Scientist: How does a nanobody cover a helical surface where greasy and aromatic side chains lie among charged and polar ones? That is the problem posed by this Hpt domain-containing protein from Pseudoalteromonas.

The target sequence is: MPNSDHMPITYNNKVMLELIGEDYEKIQQFQSEFLHQANVYFRKLVETYNQEQFDIVKQHAHFLKTSAKAIGAERTAYFLATIEKYASNKDKPALKQLLLKLKIELTVLAEELNS

The starting nanobody is: QVQLVESGGGLVQAGGSLRLSCAASGRTSNIATMGWFRQAPGKEREFVAAIEWIDGSTYYADSVKGRFTISRDNAKNTVYLQMNSLKPEDTAVYYCAARFFPLGYLTPSGYAYWGQGTQVTVSS

Colleague: It has to bury the nonpolar patches without stranding the polar groups. All the structures and binding effects here come from computation rather than measurement. Numbering runs sequentially along each chain, not by an antibody scheme.

Scientist: The starting design is our running best. What does F101L do, in the binder's CDR3?

Colleague: F101 sits among the target's F30, E33, F34, Q37, S67 and I71. With leucine, predicted binding is weaker. The model cannot place the variant reliably, but I infer that leucine, though hydrophobic, fills this space less well than a flat ring.

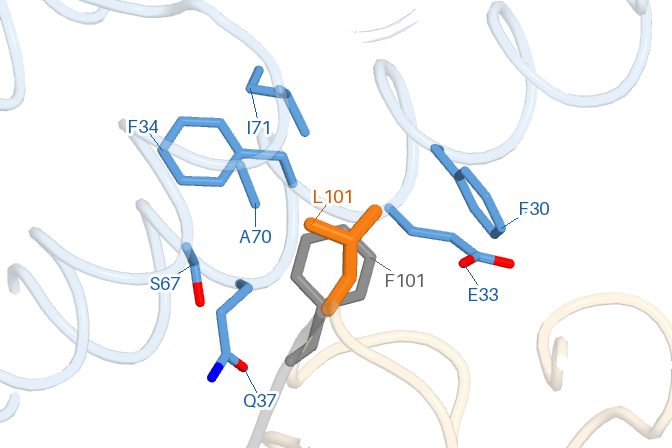
F101L beside target F30, E33, F34, Q37, S67, A70 and I71, with the old side chain gray, the new one orange and target residues blue. These views use one predicted model apiece and draw its polar contacts as dashes; the description keeps to bonds found in a majority of the models.

Scientist: What about D55P/Y111Q?

Colleague: D55 in CDR2 rests against target F63, and Y111 in CDR3 grazes target K26 and F30. The pair comes out far behind in the prediction, with no dependable binding geometry. Proline may constrain CDR2, or losing the tyrosine ring may unsettle CDR3; the effects cannot be separated.

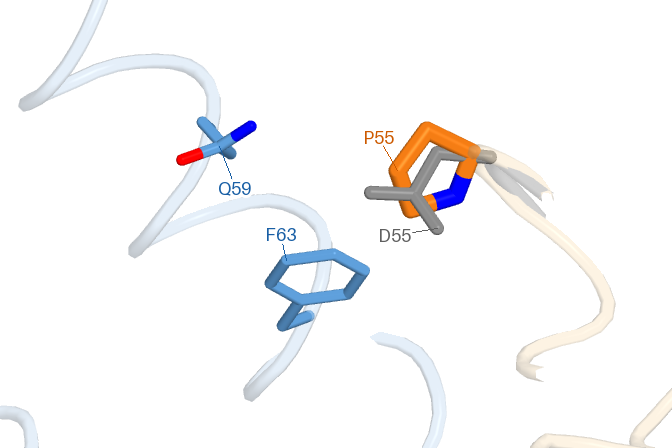
D55P near target Q59 and F63, with the variant laid onto the earlier design's pose.

Scientist: And a larger aromatic, F101W?

Colleague: This replaces the same phenylalanine beside target F30, F34 and I71. The variant is much less likely to bind, by the model, and its placement is uncertain. The double ring is probably too bulky, so aromatic character alone seems insufficient.

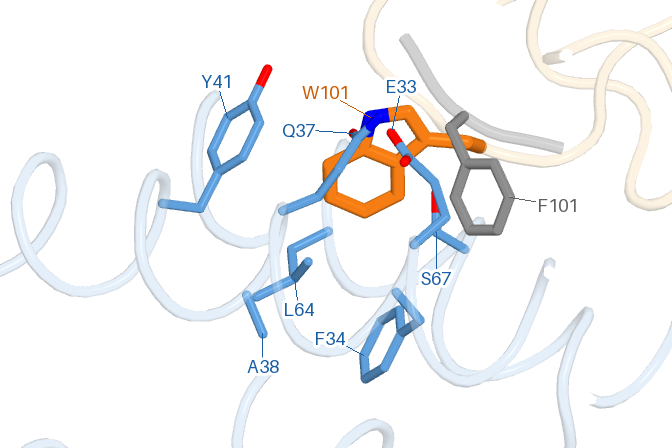
F101W with target E33, F34, Q37, A38, Y41, L64 and S67, laid onto the earlier design's pose.

Scientist: How does L103Y fare, further along CDR3?

Colleague: L103 lies against target Q37, V40 and Y41, and its backbone hydrogen-bonds to Q37. Tyrosine makes a poorer predicted binder. No trustworthy pose emerges, though a long, rigid ring may fit this patch less comfortably than leucine does.

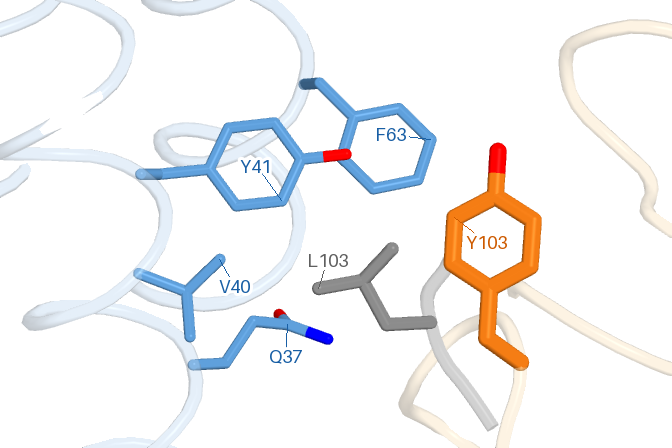
L103Y with target Q37, V40, Y41 and F63.

Scientist: Suppose CDR3 gains a side chain, through G110Y.

Colleague: G110 only brushes target Q29 and F30. The replacement is predicted to be very damaging, and the model settles on no clear arrangement. Glycine may be needed for its small size, or for backbone angles that other residues adopt reluctantly.

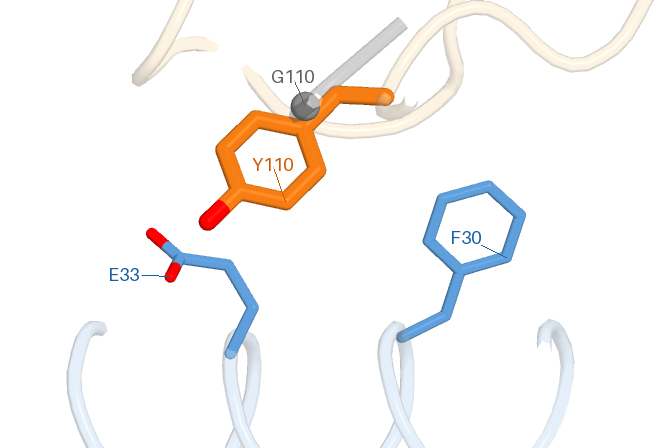
G110Y near target F30 and E33.

Scientist: What happens with a polar residue, F101N?

Colleague: The original ring touches polar E33, Q37 and S67 on the target as well as nonpolar F30, F34 and I71. Predicted binding is far weaker with asparagine. Without a credible pose I can only infer that a small amide leaves the nonpolar surface poorly covered. Together, the replacements here suggest a need for both phenylalanine's shape and its hydrophobicity.

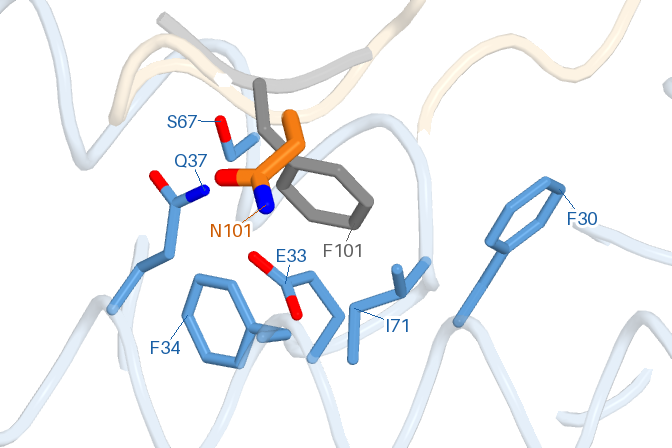
F101N among target F30, E33, F34, Q37, S67 and I71, laid onto the earlier design's pose.

Scientist: In CDR2, what does I54M do?

Colleague: I54 leans on target H62 and F63. Methionine is predicted to be tolerated, with essentially no change, so the running best keeps isoleucine. The new side chain meets the same residues, suggesting that a flexible hydrophobic chain can cover these rings about equally well.

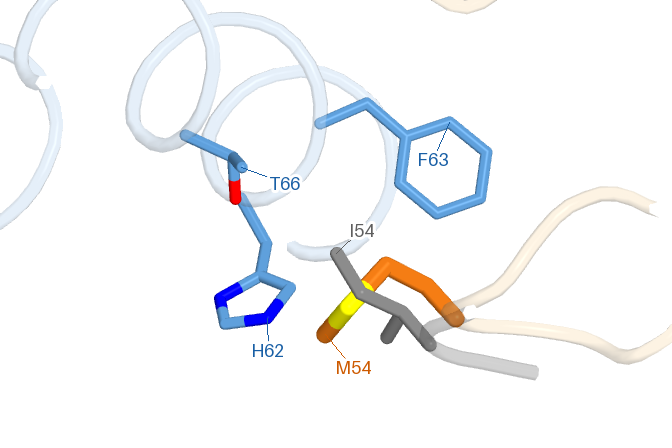
I54M with target H62, F63 and T66.

Scientist: How about A32G/G110L?

Colleague: A32 in CDR1 has slight contact with target T66, as G110 does with Q29 and F30. This variant is less likely to bind, by the model, and has no reliable placement. Leucine might strain or crowd CDR3, but the new glycine could also loosen CDR1, so neither takes the blame alone.

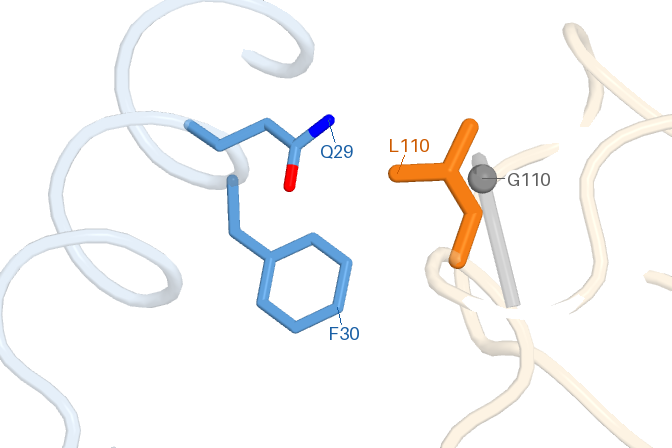
G110L beside target Q29 and F30.

Scientist: L103I swaps one isomer for another. What follows?

Colleague: Leucine here covers target V40 and Y41 and meets Q37 through both side chain and backbone. Isoleucine comes out far behind in the prediction. Its contacts are uncertain, but branching right beside the backbone could disturb the loop or its hydrogen bond. As with tyrosine, shape seems to matter.

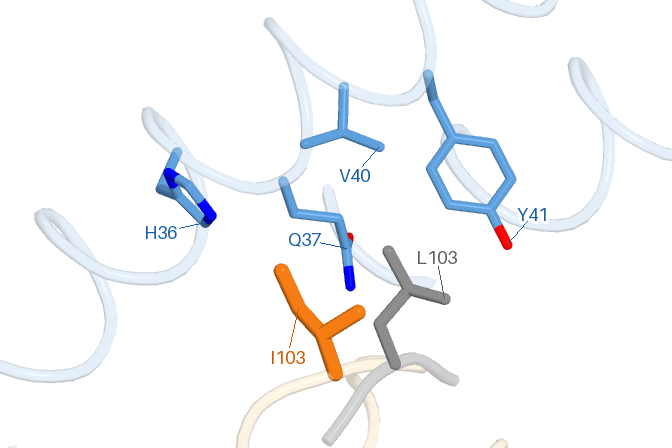
L103I with target H36, Q37, V40 and Y41.

Scientist: And the reverse swap in CDR2, I54L?

Colleague: This is the isoleucine against target H62 and F63. Leucine gives a better predicted binder, and I54L becomes the running best. It touches the same residues, so the contacts alone do not explain the gain. Its branch, further from the backbone, may sit more comfortably against the rings than either isoleucine or straight-chain methionine.

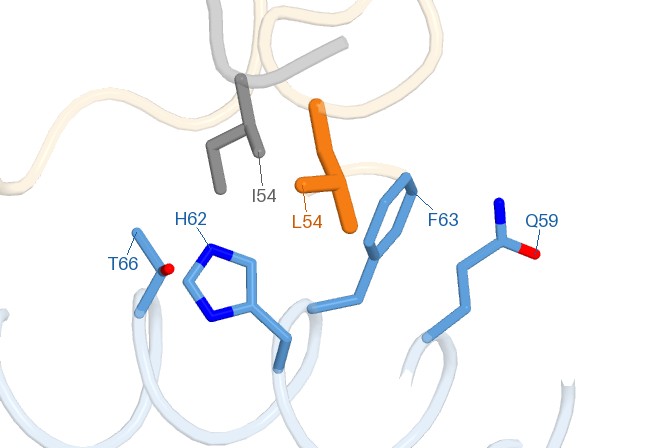
I54L with target Q59, H62, F63 and T66.

Scientist: On that background, what does G110N do?

Colleague: The glycine skims target Q29 and F30. With asparagine, predicted binding is much weaker, and the model finds no convincing pose. Asparagine is fairly small and often substitutes for glycine in turns, so this hints that even a modest side chain is hard to accommodate.

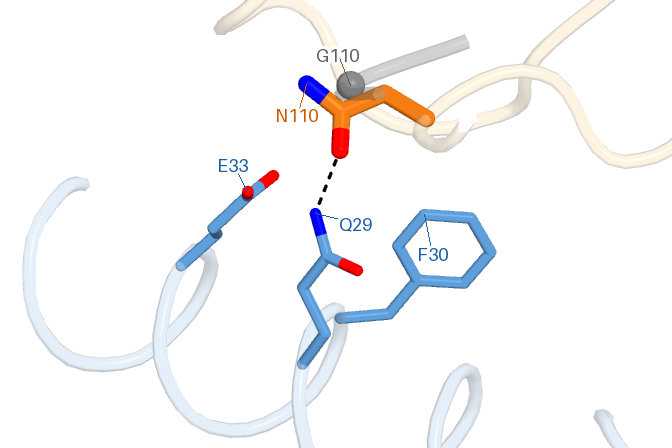
G110N near target Q29, F30 and E33.

Scientist: What about E52N, in CDR2?

Colleague: E52 makes only glancing contact with target F63. The variant is much more likely to bind, by the model, and E52N joins I54L in the running best. N52 still just grazes F63, while binder L54 loses contact with target H62, and binder F100 with target M16. Those contacts do not account for the improvement. Perhaps a shorter, neutral amide avoids the cost of holding a charge beside a nonpolar surface.

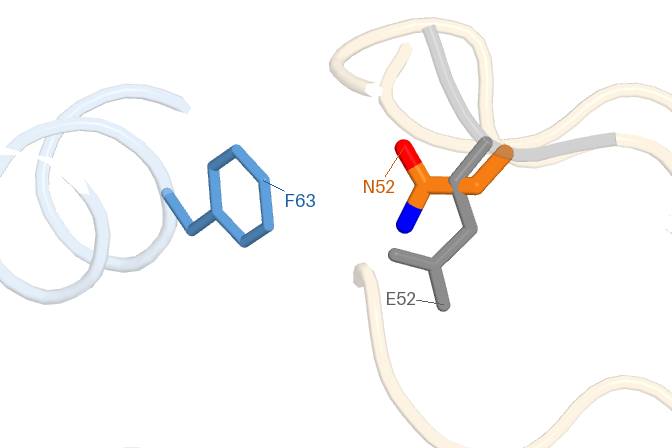
E52N beside target F63.

Scientist: How does P102I/Y111F turn out?

Colleague: In CDR3, P102 nestles against target Y41 and F63, while Y111 lightly touches K26 and F30. Together the replacements are predicted to be severely damaging, leaving the binding geometry unresolved. Proline may hold the loop in shape, or the tyrosine hydroxyl may matter. Y111 has changed only alongside other replacements, so its own role stays unclear.

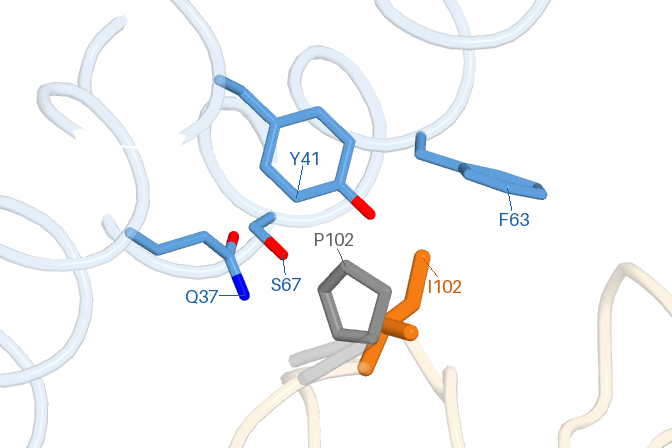
P102I with target Q37, Y41, F63 and S67.

Scientist: What if CDR3 loses a side chain, with F100G?

Colleague: In the running best, F100 contacts target L19, I20, F30 and A70, and its backbone hydrogen-bonds to S67. The glycine variant is a far poorer predicted binder and cannot be positioned with confidence. Removing the ring probably uncovers that hydrophobic patch and makes the loop floppier.

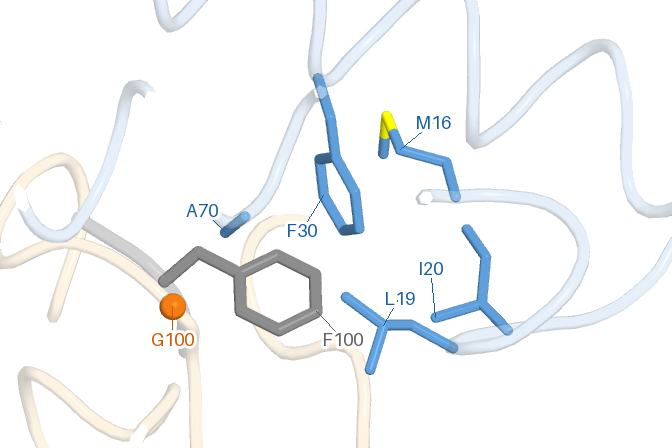
F100G with target M16, L19, I20, F30 and A70, laid onto the earlier design's pose.

Scientist: And N30S/W53L?

Colleague: The binder's N30, in CDR1, touches target L19 and A70; W53, in CDR2, has no consistent target contact. The pair comes out ahead in the prediction, and both replacements enter the running best. S30 keeps L19 but drops A70, and L53 likewise makes no lasting contact. Elsewhere, binder R99 gains a salt bridge with target E33, and F100 regains M16. The smaller side chains may let the loops settle differently, though neither can be credited separately.

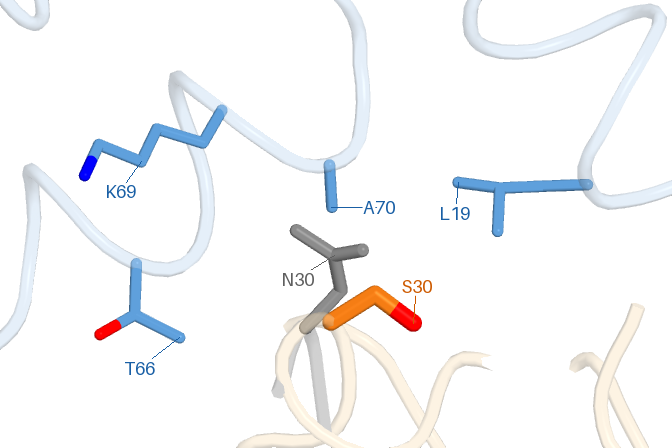
N30S with target L19, T66, K69 and A70.

Scientist: What does G110W do on this background?

Colleague: Again the glycine has only fleeting contact with target Q29 and F30. Predicted binding is far weaker. Tryptophan still merely grazes those residues, so its bulk buys no substantial new packing. Every variant replacing this glycine falls behind, which suggests that the loop needs either its compactness or its backbone freedom.

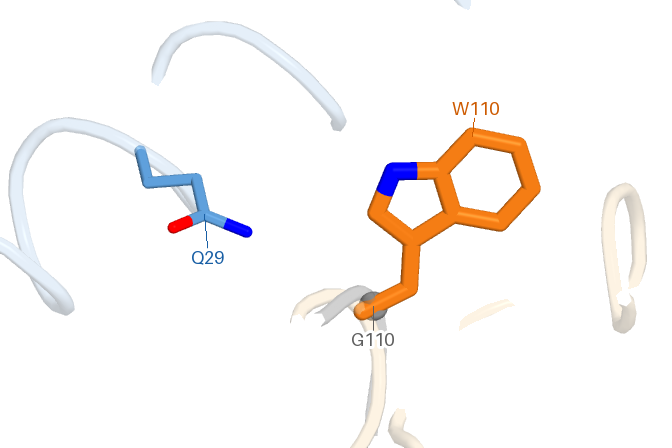
G110W near target Q29.

Scientist: And nearby in CDR3, A112M?

Colleague: A112 sits against target F30. Methionine makes the design much less likely to bind, by the model. M112 still touches F30, but binder F100 loses its contacts with target I20 and F30. The longer chain probably intrudes on the phenylalanine's seat, disrupting more packing than it supplies.

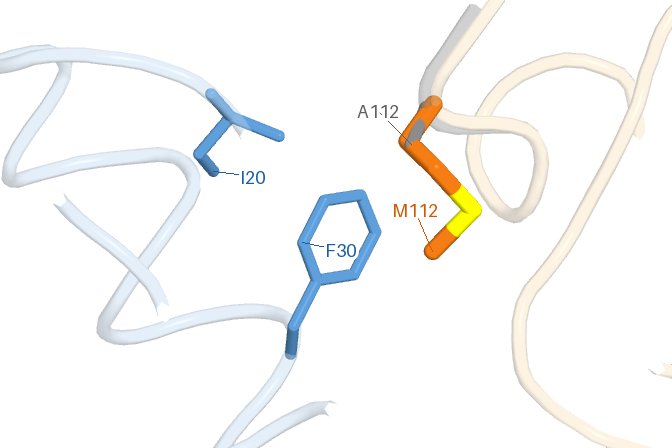
A112M with target I20 and F30.

Scientist: Which design is best overall, then?

Colleague: The one carrying N30S/E52N/W53L/I54L. It is a far better predicted binder than the start, with a confidently modelled interface and an unchanged CDR3 sequence.

Its sequence is: QVQLVESGGGLVQAGGSLRLSCAASGRTSSIATMGWFRQAPGKEREFVAAINLLDGSTYYADSVKGRFTISRDNAKNTVYLQMNSLKPEDTAVYYCAARFFPLGYLTPSGYAYWGQGTQVTVSS

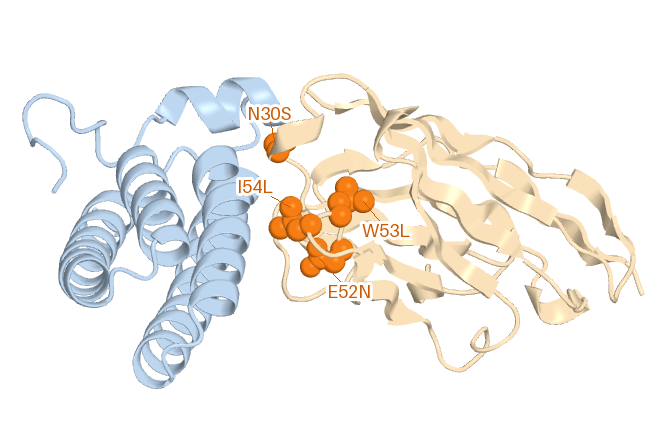
The whole final complex, with the target pale blue, the binder pale orange and the side chains that differ from the start as orange spheres.

Scientist: So what does this target want from a binder?

Colleague: The predictions favor a closely fitted hydrophobic CDR3. Binder F100 covers target M16, L19, I20, F30 and A70, while F101 fills the space by F30, F34 and I71. P102 meets target Y41 and F63, and L103 meets V40 and Y41. Binder A112 and Y113 add contacts with F30 and with L19 and I20, respectively.

Polar links surround that core, though their individual worth is untested. Binder R27 and R99 form salt bridges with target E18 and E33, respectively. The binder's backbone hydrogen-bonds from Q1 to E18, F100 to S67, L103 to Q37, and S109 to K26 and Q29, while Y113 bonds to the backbone of L19.

In CDR2, the predictions favor leucine at binder position 54, now against target F63 and T66, and neutral asparagine at 52. Serine at 30 and leucine at 53 are favored as a pair. They argue against stripping the ring from F100, resizing F101, swapping L103 for isoleucine or tyrosine, giving G110 a side chain, or lengthening A112. On this surface, modelled binding seems to depend more on side-chain shape than on added hydrophobic bulk.